User: The target is a plasmid stabilization protein from Alphaproteobacteria: MKRRRIVYAPEAEADLAALYDLIAARASPDIALRFVEQTQDWIEGFDVAAERGARRDDLRPGLRITGFRRRITLAFAVVSDEVRILRIFYAGQDWSALLQGGPPSG

The starting binder is a 117-residue nanobody: QLQLVESGGGLVQAGGSLRLSCTASGSTHAMGWFRQGPGKEREFVASIHGNTDAIYYVDSVKGRFTISRDNAKNTLYLQMNSLKSEDTAVYYCAALFFDDHRLYPHWGKGTRVTVSS

Here is the predicted structure of the unmutated complex.
């Protein structure tokens, strides 16, 4: 068995709903729905060959980062038989700061 | 299983009114109406979002259609006034659900609206 289960963190589910709301407000609900569907279809492909993207253990142990259509940054981890979807960031978000739990102290 | 049950379609003269209803069997993030006229692609009509109660309309229906929701009954309404022949279409209820941790669009079967001159 080479498939892993896709598991969304509560924050990632909230990110997906917020992504829909943002695009619906800025473009249209129809465009938002289509883009969210495409994003989710892409994420579901991680059930096989999930060990991809850039490792960012410097930000969080086990963290991986990859992009989708230059507009989405996916933060995820591969743990045993799971792919854990941690966050779904839209273009313009400072995902490195958000993943560290806040800005570095100066 | 999540279901959308639509009602309220029918035949009406131009200038008349109809009220469409759509009941969802569970909680939704957003609900809305789309329509498909003869030989045309499906187009957005109106939506309402549960987080902010933000409401959107396509320009061609602004001032004539009013969308509303009864959250206690999970029921979406579309009040359609000043109907025109261009509004003739099958009207589909749509909703966004979380199902198995995925945000899913789900579609009703549609209700037919025919506007006669």
């Amino acid at each position: 068995m080479k498939r892993r289960r896709i598991v969304y963190a509560p924050e990632a589910e909230a990110d997906l709903a917020a992504l829909y709301d943002l695009i619906a407000a800025r473009a249209s609900p129809d465009i938002a729905l289509r883009f969210v569907e495409q994003t989710q279809d892409w994420i579901e492909g991680f059930d096989v060959a999930a060990e991809r993207g850039a490792r960012r253990d410097d930000l969080r142990p086990g963290l991986r980062i990859t992009g989708f259509r230059r507009r989405i940054t996916l933060a995820f981890a591969v743990v045993s038989d799971e792919v854990r979807i941690l966050r779904i960031f839209y273009a313009g978000q400072d995902w490195s700061a958000l993943l560290q739990g806040g800005p570095p102290s100066g | 299983q999540l279901q959308l049950v639509e009602s309220g379609g029918g035949l009406v003269q131009a200038g008349g009114s109809l009220r469409l209803s759509c009941t969802a069997s569970g909680s939704t993030h957003a609900m809305g109406w789309f329509r498909q006229g003869p030989g045309k692609e499906r187009e957005f009509v109106a939506s309402i979002h549960g987080n902010t109660d933000a409401i959107y309309y396509v320009d061609s229906v602004k001032g004539r259609f009013t969308i509303s929701r009864d959250n206690a009954k999970n029921t979406l309404y579309l009040q359609m006034n000043s109907l025109k022949s261009e509004d003739t279409a099958v009207y589909y209820c749509a909703a966004l659900f979380f199902d198995d941790h995925r945000l899913y669009p789900h579609w009703g079967k549609g209700t037919r609206v025919t506007v006669s001159s």

What does the site look like?

Expert: It is mostly helical. The target offers nonpolar surface at Leu16, Ala17, Tyr20, Pro29, Leu33 and Val36, acidic groups at Glu13, Asp21 and Glu44, and a strand carrying Ile6 and Tyr8. All structures and outcomes here are predictions, with no binding measured. Numbering is sequential along each chain, with no antibody scheme, and residues belong to the binder unless marked as the target's.

User: How does D53G/L96G stack up against the baseline, the best design so far?

Expert: Behind it in predicted binding. Asp53 has no steady contact, while Leu96 rests against target Tyr20. Glycine removes that nonpolar side chain, a plausible cost, but the variant cannot be placed reliably, so its contacts are unknown.

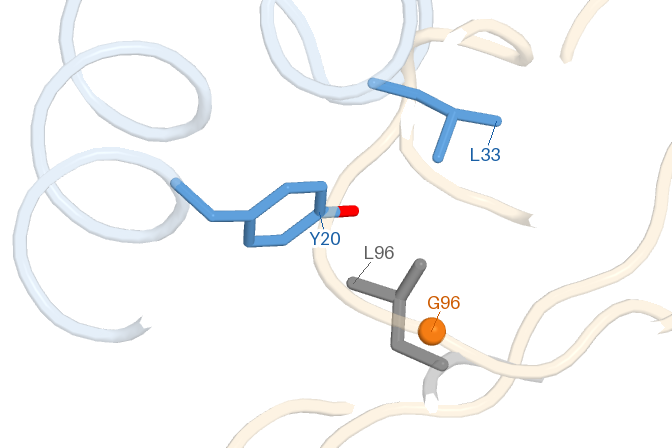
L96G is overlaid on the baseline pose near target Tyr20 and Leu33, with the old side chain gray, the new orange and target residues blue. Here and below, any dashes link polar atoms that lie close in one sampled model; the description keeps to bonds found in a majority of the models.

User: Is the binder improved by H29Y/L96G?

Expert: It appears not; predicted binding worsens. In the baseline, His29 touches target Ala17 and hydrogen-bonds to target Asp21. No dependable pose emerges, and with Leu96 also removed, the tyrosine cannot be judged separately.

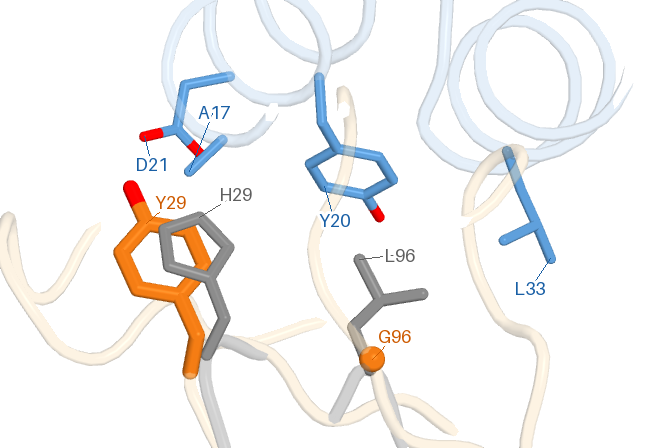
H29Y/L96G is overlaid on the baseline pose beside target Ala17, Tyr20, Asp21 and Leu33.

User: Does A30M/R102K make it stickier?

Expert: No, it is predicted to be about equally sticky, so the baseline stays. Met30 reaches target Tyr20, where alanine has no steady contact. Lys102 keeps arginine's salt bridge to target Glu44 and meets target Tyr8, but gives up target Gln40 and Asp41. Gains and losses may cancel.

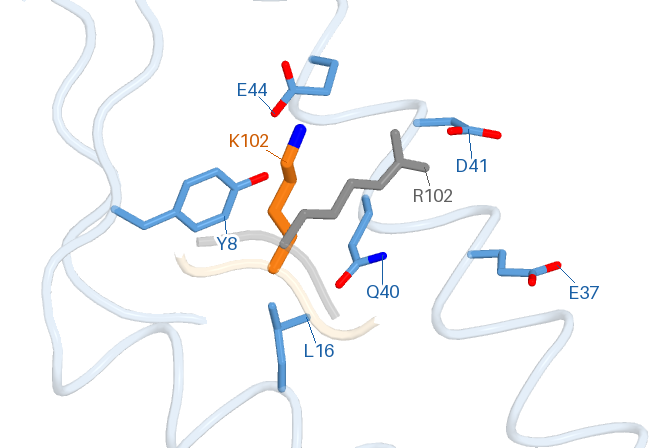
R102K is shown with target Tyr8, Gln40, Asp41 and Glu44.

User: Is R102N/L103W predicted to strengthen or weaken binding?

Expert: To weaken it. Asparagine lacks the charge behind Arg102's salt bridges. Leu103 sits against target Val36, with a backbone hydrogen bond to target Gln40, and tryptophan may be too bulky there. Both explanations are inferences, since the variant's placement is uncertain.

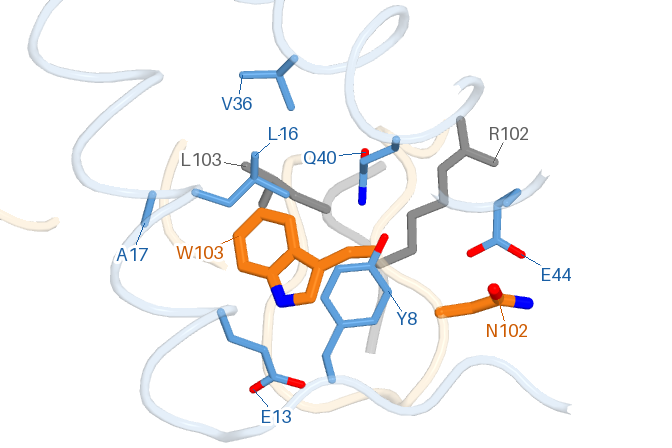
R102N/L103W is shown with target Tyr8, Val36, Gln40 and Glu44.

User: Does L96F/R102S reduce the binder's hold?

Expert: Yes, the modelled hold is reduced, and no clear pose remains. Phenylalanine is nonpolar but may fit target Tyr20 less well than leucine does, while serine cannot replace arginine's charge pairing. Either could be responsible.

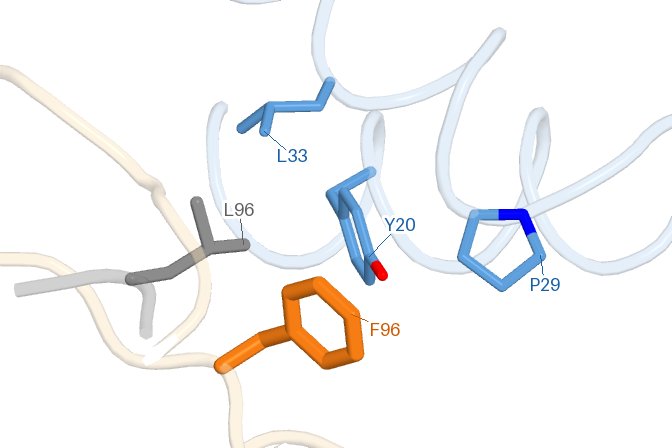
L96F appears beside target Tyr20, Pro29 and Leu33.

User: How does A30V/R102H compare with the baseline?

Expert: It falls behind in the predictions. Valine adds branching where Ala30 has no steady partner, and the shorter, mostly neutral histidine is unlikely to keep the salt bridges to target Asp41 and Glu44. Without a trustworthy pose, the cause stays open.

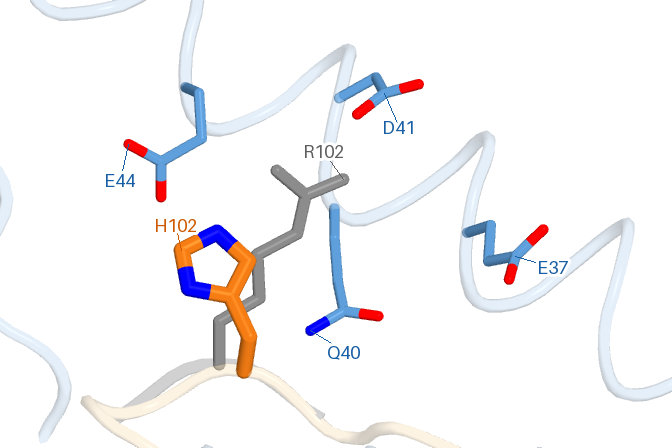
R102H appears with target Glu37, Gln40, Asp41 and Glu44.

User: Does F98W/L103I improve the binder?

Expert: Apparently not; computed binding worsens. Phe98 lies against target Glu13 and Ala17, and Leu103 against target Val36. Both replacements stay hydrophobic, which suggests that size or branching matters, though the new contacts are unresolved.

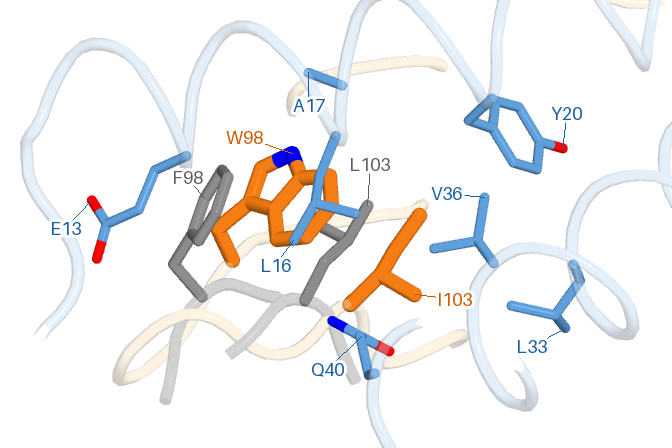
F98W/L103I is drawn with target Glu13, Ala17 and Val36.

User: Is H101I/R102K any stickier?

Expert: No, it is predicted to be less sticky, with no settled pose. His101 contacts target Tyr8 and Glu13, and isoleucine lacks its polar ring. Since Lys102 is tolerated alongside Met30, suspicion falls on position 101, although that edit is not isolated.

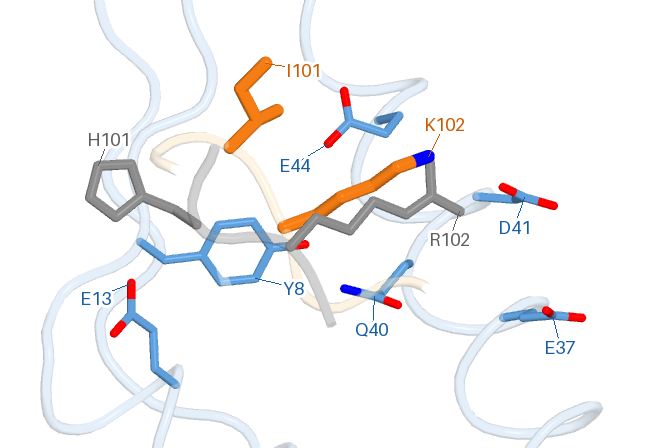
H101I/R102K is drawn with target Tyr8, Glu13, Asp41 and Glu44.

User: Should L103T/P105A strengthen or weaken binding?

Expert: It is expected to weaken it. Leu103 and Pro105 cover target Val36 and Leu33, respectively. Smaller replacements probably bury less of that surface, and losing proline may loosen the binder's CDR3 loop, but there is no reliable structure to confirm this.

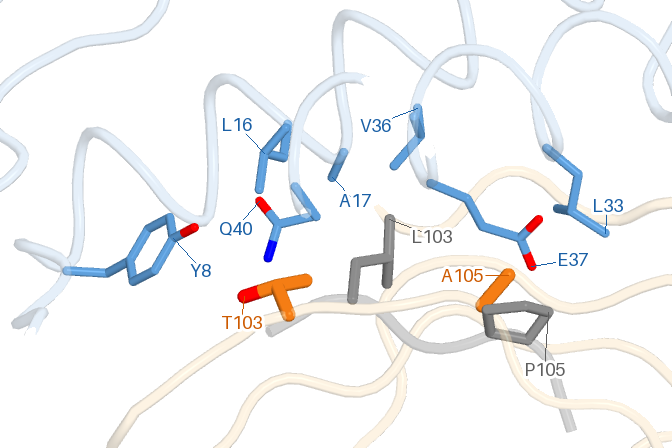
L103T/P105A is shown near target Leu33, Val36 and Gln40.

User: Does Y56H/L103Y loosen the hold?

Expert: Yes, the predicted hold is looser. The pair shrinks the ring touching target Ala25 and puts a larger, more polar side chain in place of the leucine on target Val36. The resulting arrangement is uncertain, and the effects cannot be separated.

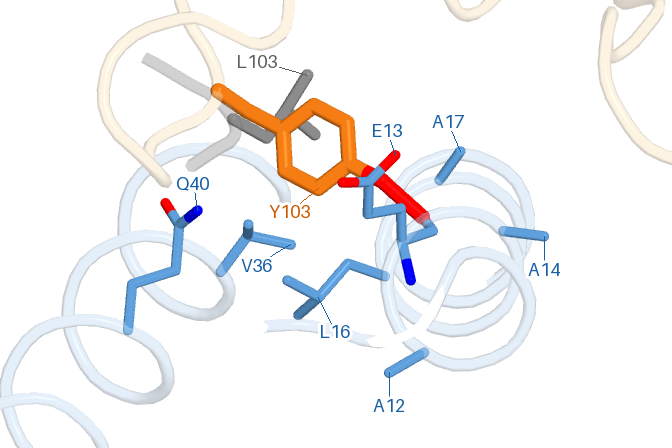
L103Y is shown among target Leu16, Ala17, Val36 and Gln40.

User: Where does F98Y/P105G stand against the baseline?

Expert: Behind it on computed binding, and without a dependable pose. Tyrosine adds a hydroxyl to the ring beside target Glu13 and Ala17, while glycine removes the proline ring touching target Leu33. Extra loop flexibility is one possible cost.

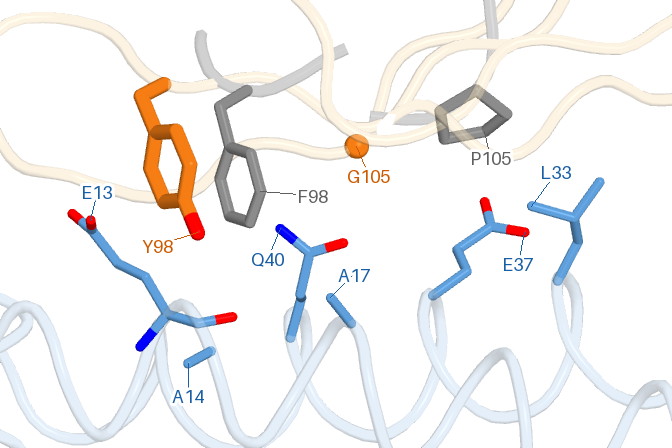
F98Y/P105G appears with target Glu13, Ala17 and Leu33.

User: Is L96G/D100N an improvement?

Expert: It appears not; predicted binding drops, and the start remains the baseline. Asp100 has no steady contact to lose, and the variant cannot be positioned with confidence. Every variant with Gly96 fares worse, which suggests that leucine's packing on target Tyr20 matters.

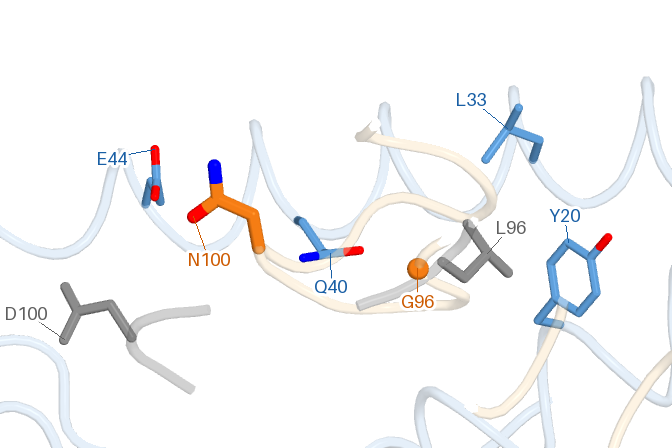
L96G/D100N is overlaid on the baseline pose with target Tyr20, Leu33, Gln40 and Glu44.

User: Does F98R/R102H make the binder stickier?

Expert: Yes, far stickier in the prediction, and it becomes the baseline. Arg98 gives up phenylalanine's contact with target Ala17 but forms a salt bridge with target Glu13. His102 lacks arginine's salt bridges and instead leans on target Tyr8.

The whole pose shifts: Phe34 meets target Leu33, His101 reaches target Pro10 and Leu103 touches target Glu13, while Pro105 leaves target Leu33. The gain may come from the new charge pair or from this reseating, so neither edit earns sole credit.

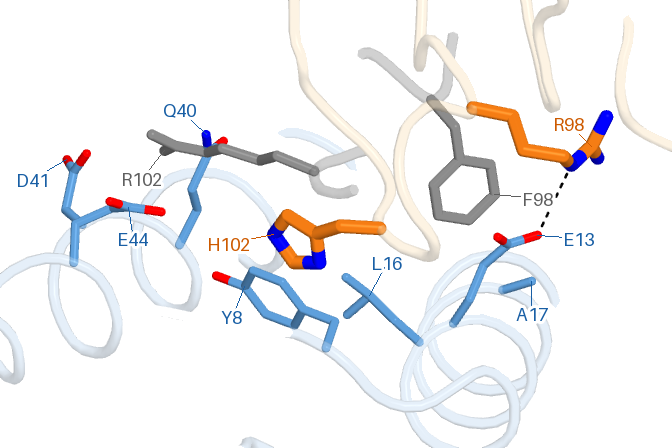
F98R/R102H is drawn with target Tyr8, Glu13, Ala17 and Glu44.

User: Is I55T/H102R predicted to strengthen or weaken binding?

Expert: Neither; predicted binding stays about the same, and the edits are not kept. Position 55 has no steady contact either way. Arg102 still touches target Tyr8, adding a salt bridge to target Glu44 and a hydrogen bond to the backbone of target Ile6. Other hydrogen bonds appear, but His49 leaves target Tyr20 and Leu103 leaves target Glu13, perhaps offsetting them.

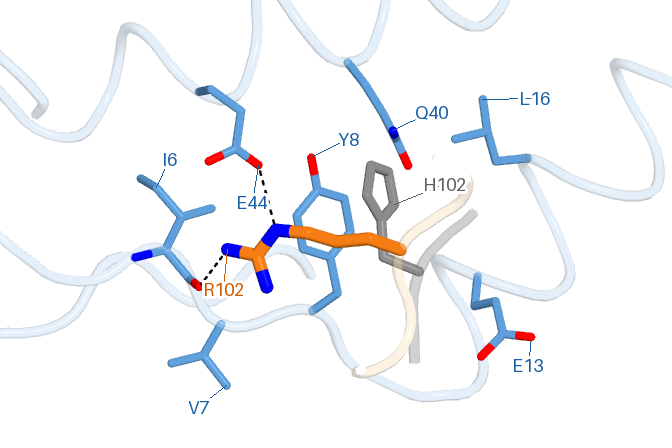
H102R is shown with target Ile6, Tyr8 and Glu44.

User: Does A30M/H101V reduce the hold?

Expert: Yes, the modelled hold falls sharply, leaving no credible pose. In this baseline, Ala30 touches target Tyr20, and His101 lies along target Tyr8, Ala9 and Pro10. Valine may be too short to cover that stretch. Met30, though tolerated earlier, could also crowd the shifted interface.

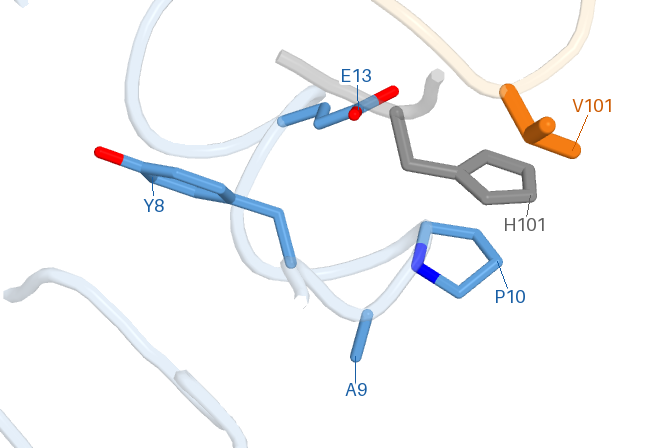
H101V appears beside target Tyr8, Ala9, Pro10 and Glu13.

User: How does H49N/H102R stack up?

Expert: Ahead in predicted binding, so both edits enter the baseline. Asn49 trades histidine's packing on target Tyr20 and Pro29 for a hydrogen bond to target Asp21, a natural partner for its amide. Arg102 again adds links to target Ile6 and Glu44. His101 hydrogen-bonds to target Glu13, Leu103 regains its backbone bond to target Gln40, and Ser47 meets target Pro29. Since H102R makes little difference when paired with I55T, Asn49 is the likelier contributor, possibly together with the arginine.

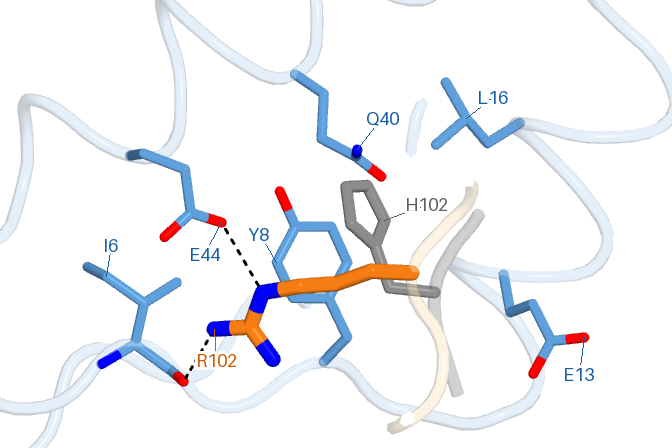
H102R is drawn among target Ile6, Tyr8, Gln40 and Glu44.

User: Is the binder improved by H29F/L103V?

Expert: It appears not; computed binding is far worse. Phenylalanine cannot make His29's hydrogen bond to target Asp21, and valine has less reach than Leu103, which now spans target Leu16, Ala17 and Val36. Both losses are plausible, but the pose is too uncertain to tell.

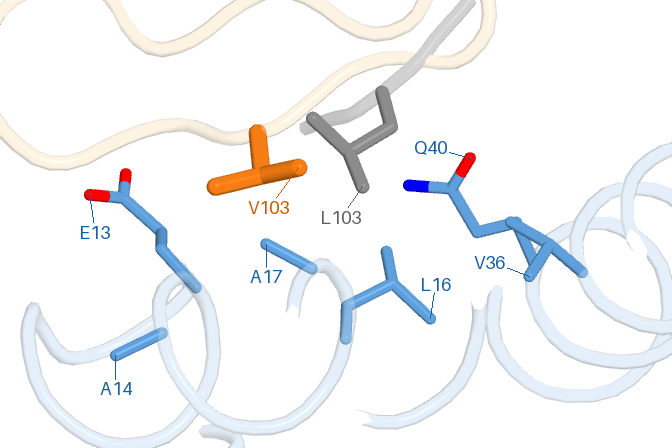
L103V is shown with target Leu16, Ala17, Val36 and Gln40.

User: Does R98F/Y104R make it stickier?

Expert: No, it is predicted to be less sticky, and the baseline stays. Arg98 now only grazes target Glu13, whereas Phe98 settles against target Glu13 and Leu16. Position 104 has no steady contact before or after. Elsewhere, His29 and Ala30 lose target Tyr20, and Ser47 loses target Pro29. Arg104 might disturb the loop indirectly, but contacts at the edited positions do not explain the decline.

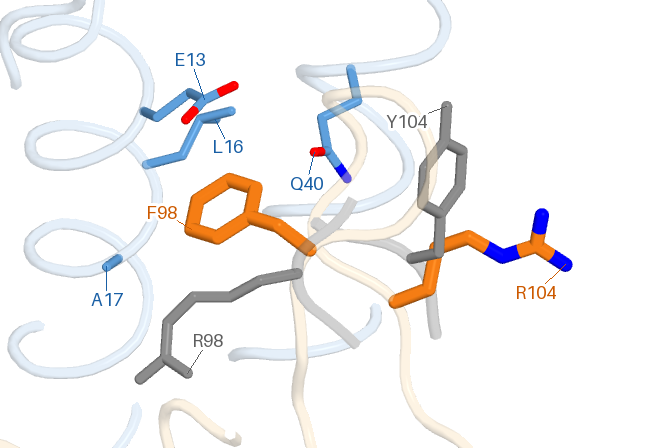
R98F/Y104R appears with target Glu13, Leu16, Ala17 and Gln40.

User: Is H29Y/R98F predicted to strengthen or weaken binding?

Expert: To strengthen it, and both edits are kept. Tyr29 preserves the contact with target Ala17 and the hydrogen bond to target Asp21, and now also packs against that aspartate. Phe98 covers target Glu13, Leu16 and Ala17. Leu103 trades target Leu16 for target Tyr20, which positions 29 and 30 no longer touch, and Ser47 leaves target Pro29. Phe98 also occurs in the preceding variant, so the difference probably lies in gaining Tyr29, keeping Tyr104, or both.

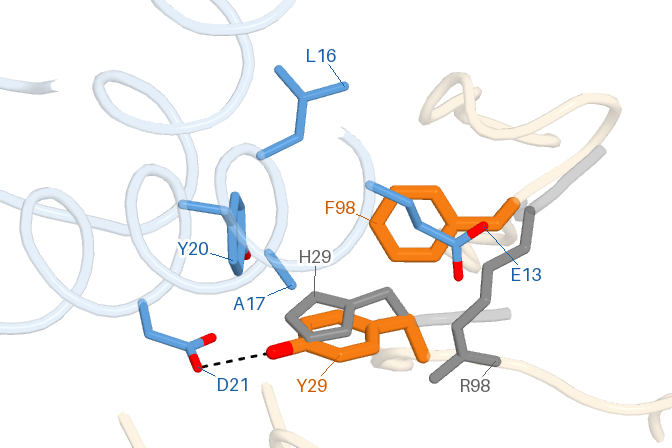
H29Y/R98F is drawn with target Glu13, Leu16, Ala17, Tyr20 and Asp21.

User: Which design ranks best overall?

Expert: This one, with a confidently modelled interface and far better predicted binding than the start: QLQLVESGGGLVQAGGSLRLSCTASGSTYAMGWFRQGPGKEREFVASINGNTDAIYYVDSVKGRFTISRDNAKNTLYLQMNSLKSEDTAVYYCAALFFDDHRLYPHWGKGTRVTVSS

Positions 98 and 102 are back to their starting residues, so the net change is H29Y/H49N. Both new side chains hydrogen-bond to target Asp21.

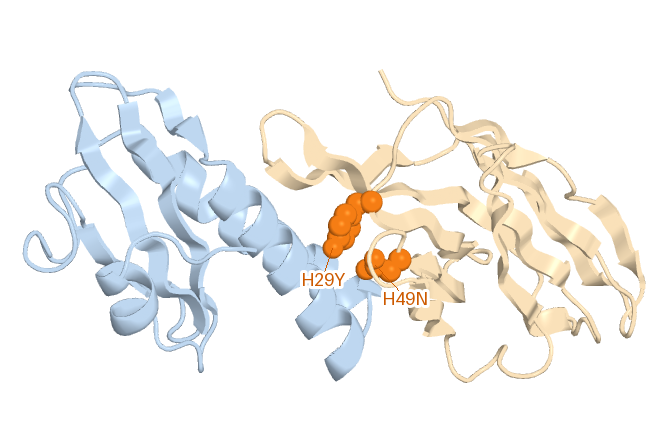
The whole final complex shows the target in pale blue and the binder in pale orange, with the H29Y/H49N side chains as orange spheres.

User: What does this target want from a binder?

Expert: The predictions favor a nonpolar center with polar partners around it. Leu96, Phe98, Leu103 and Pro105 cover the target's Leu16, Ala17, Tyr20, Leu33 and Val36, while the aromatic Phe34, Phe44 and Tyr56 cover the target's Ala24, Ala25, Pro29 and Asp30. Hydrogen-bond donors, Tyr29 and Asn49, suit target Asp21. His101 supplies a polar ring for target Tyr8, Pro10 and Glu13, and Arg102 has the length and charge to reach target Ile6 and Glu44. There is some latitude, since Arg98 with His102 also fares well in a shifted pose.

The predictions disfavor variants that replace Leu96 or Leu103, put an aliphatic residue at 101, shrink Pro105, or remove hydrogen bonding at 29. Each of those cautions rests on paired edits, so the cost of any single substitution remains an inference.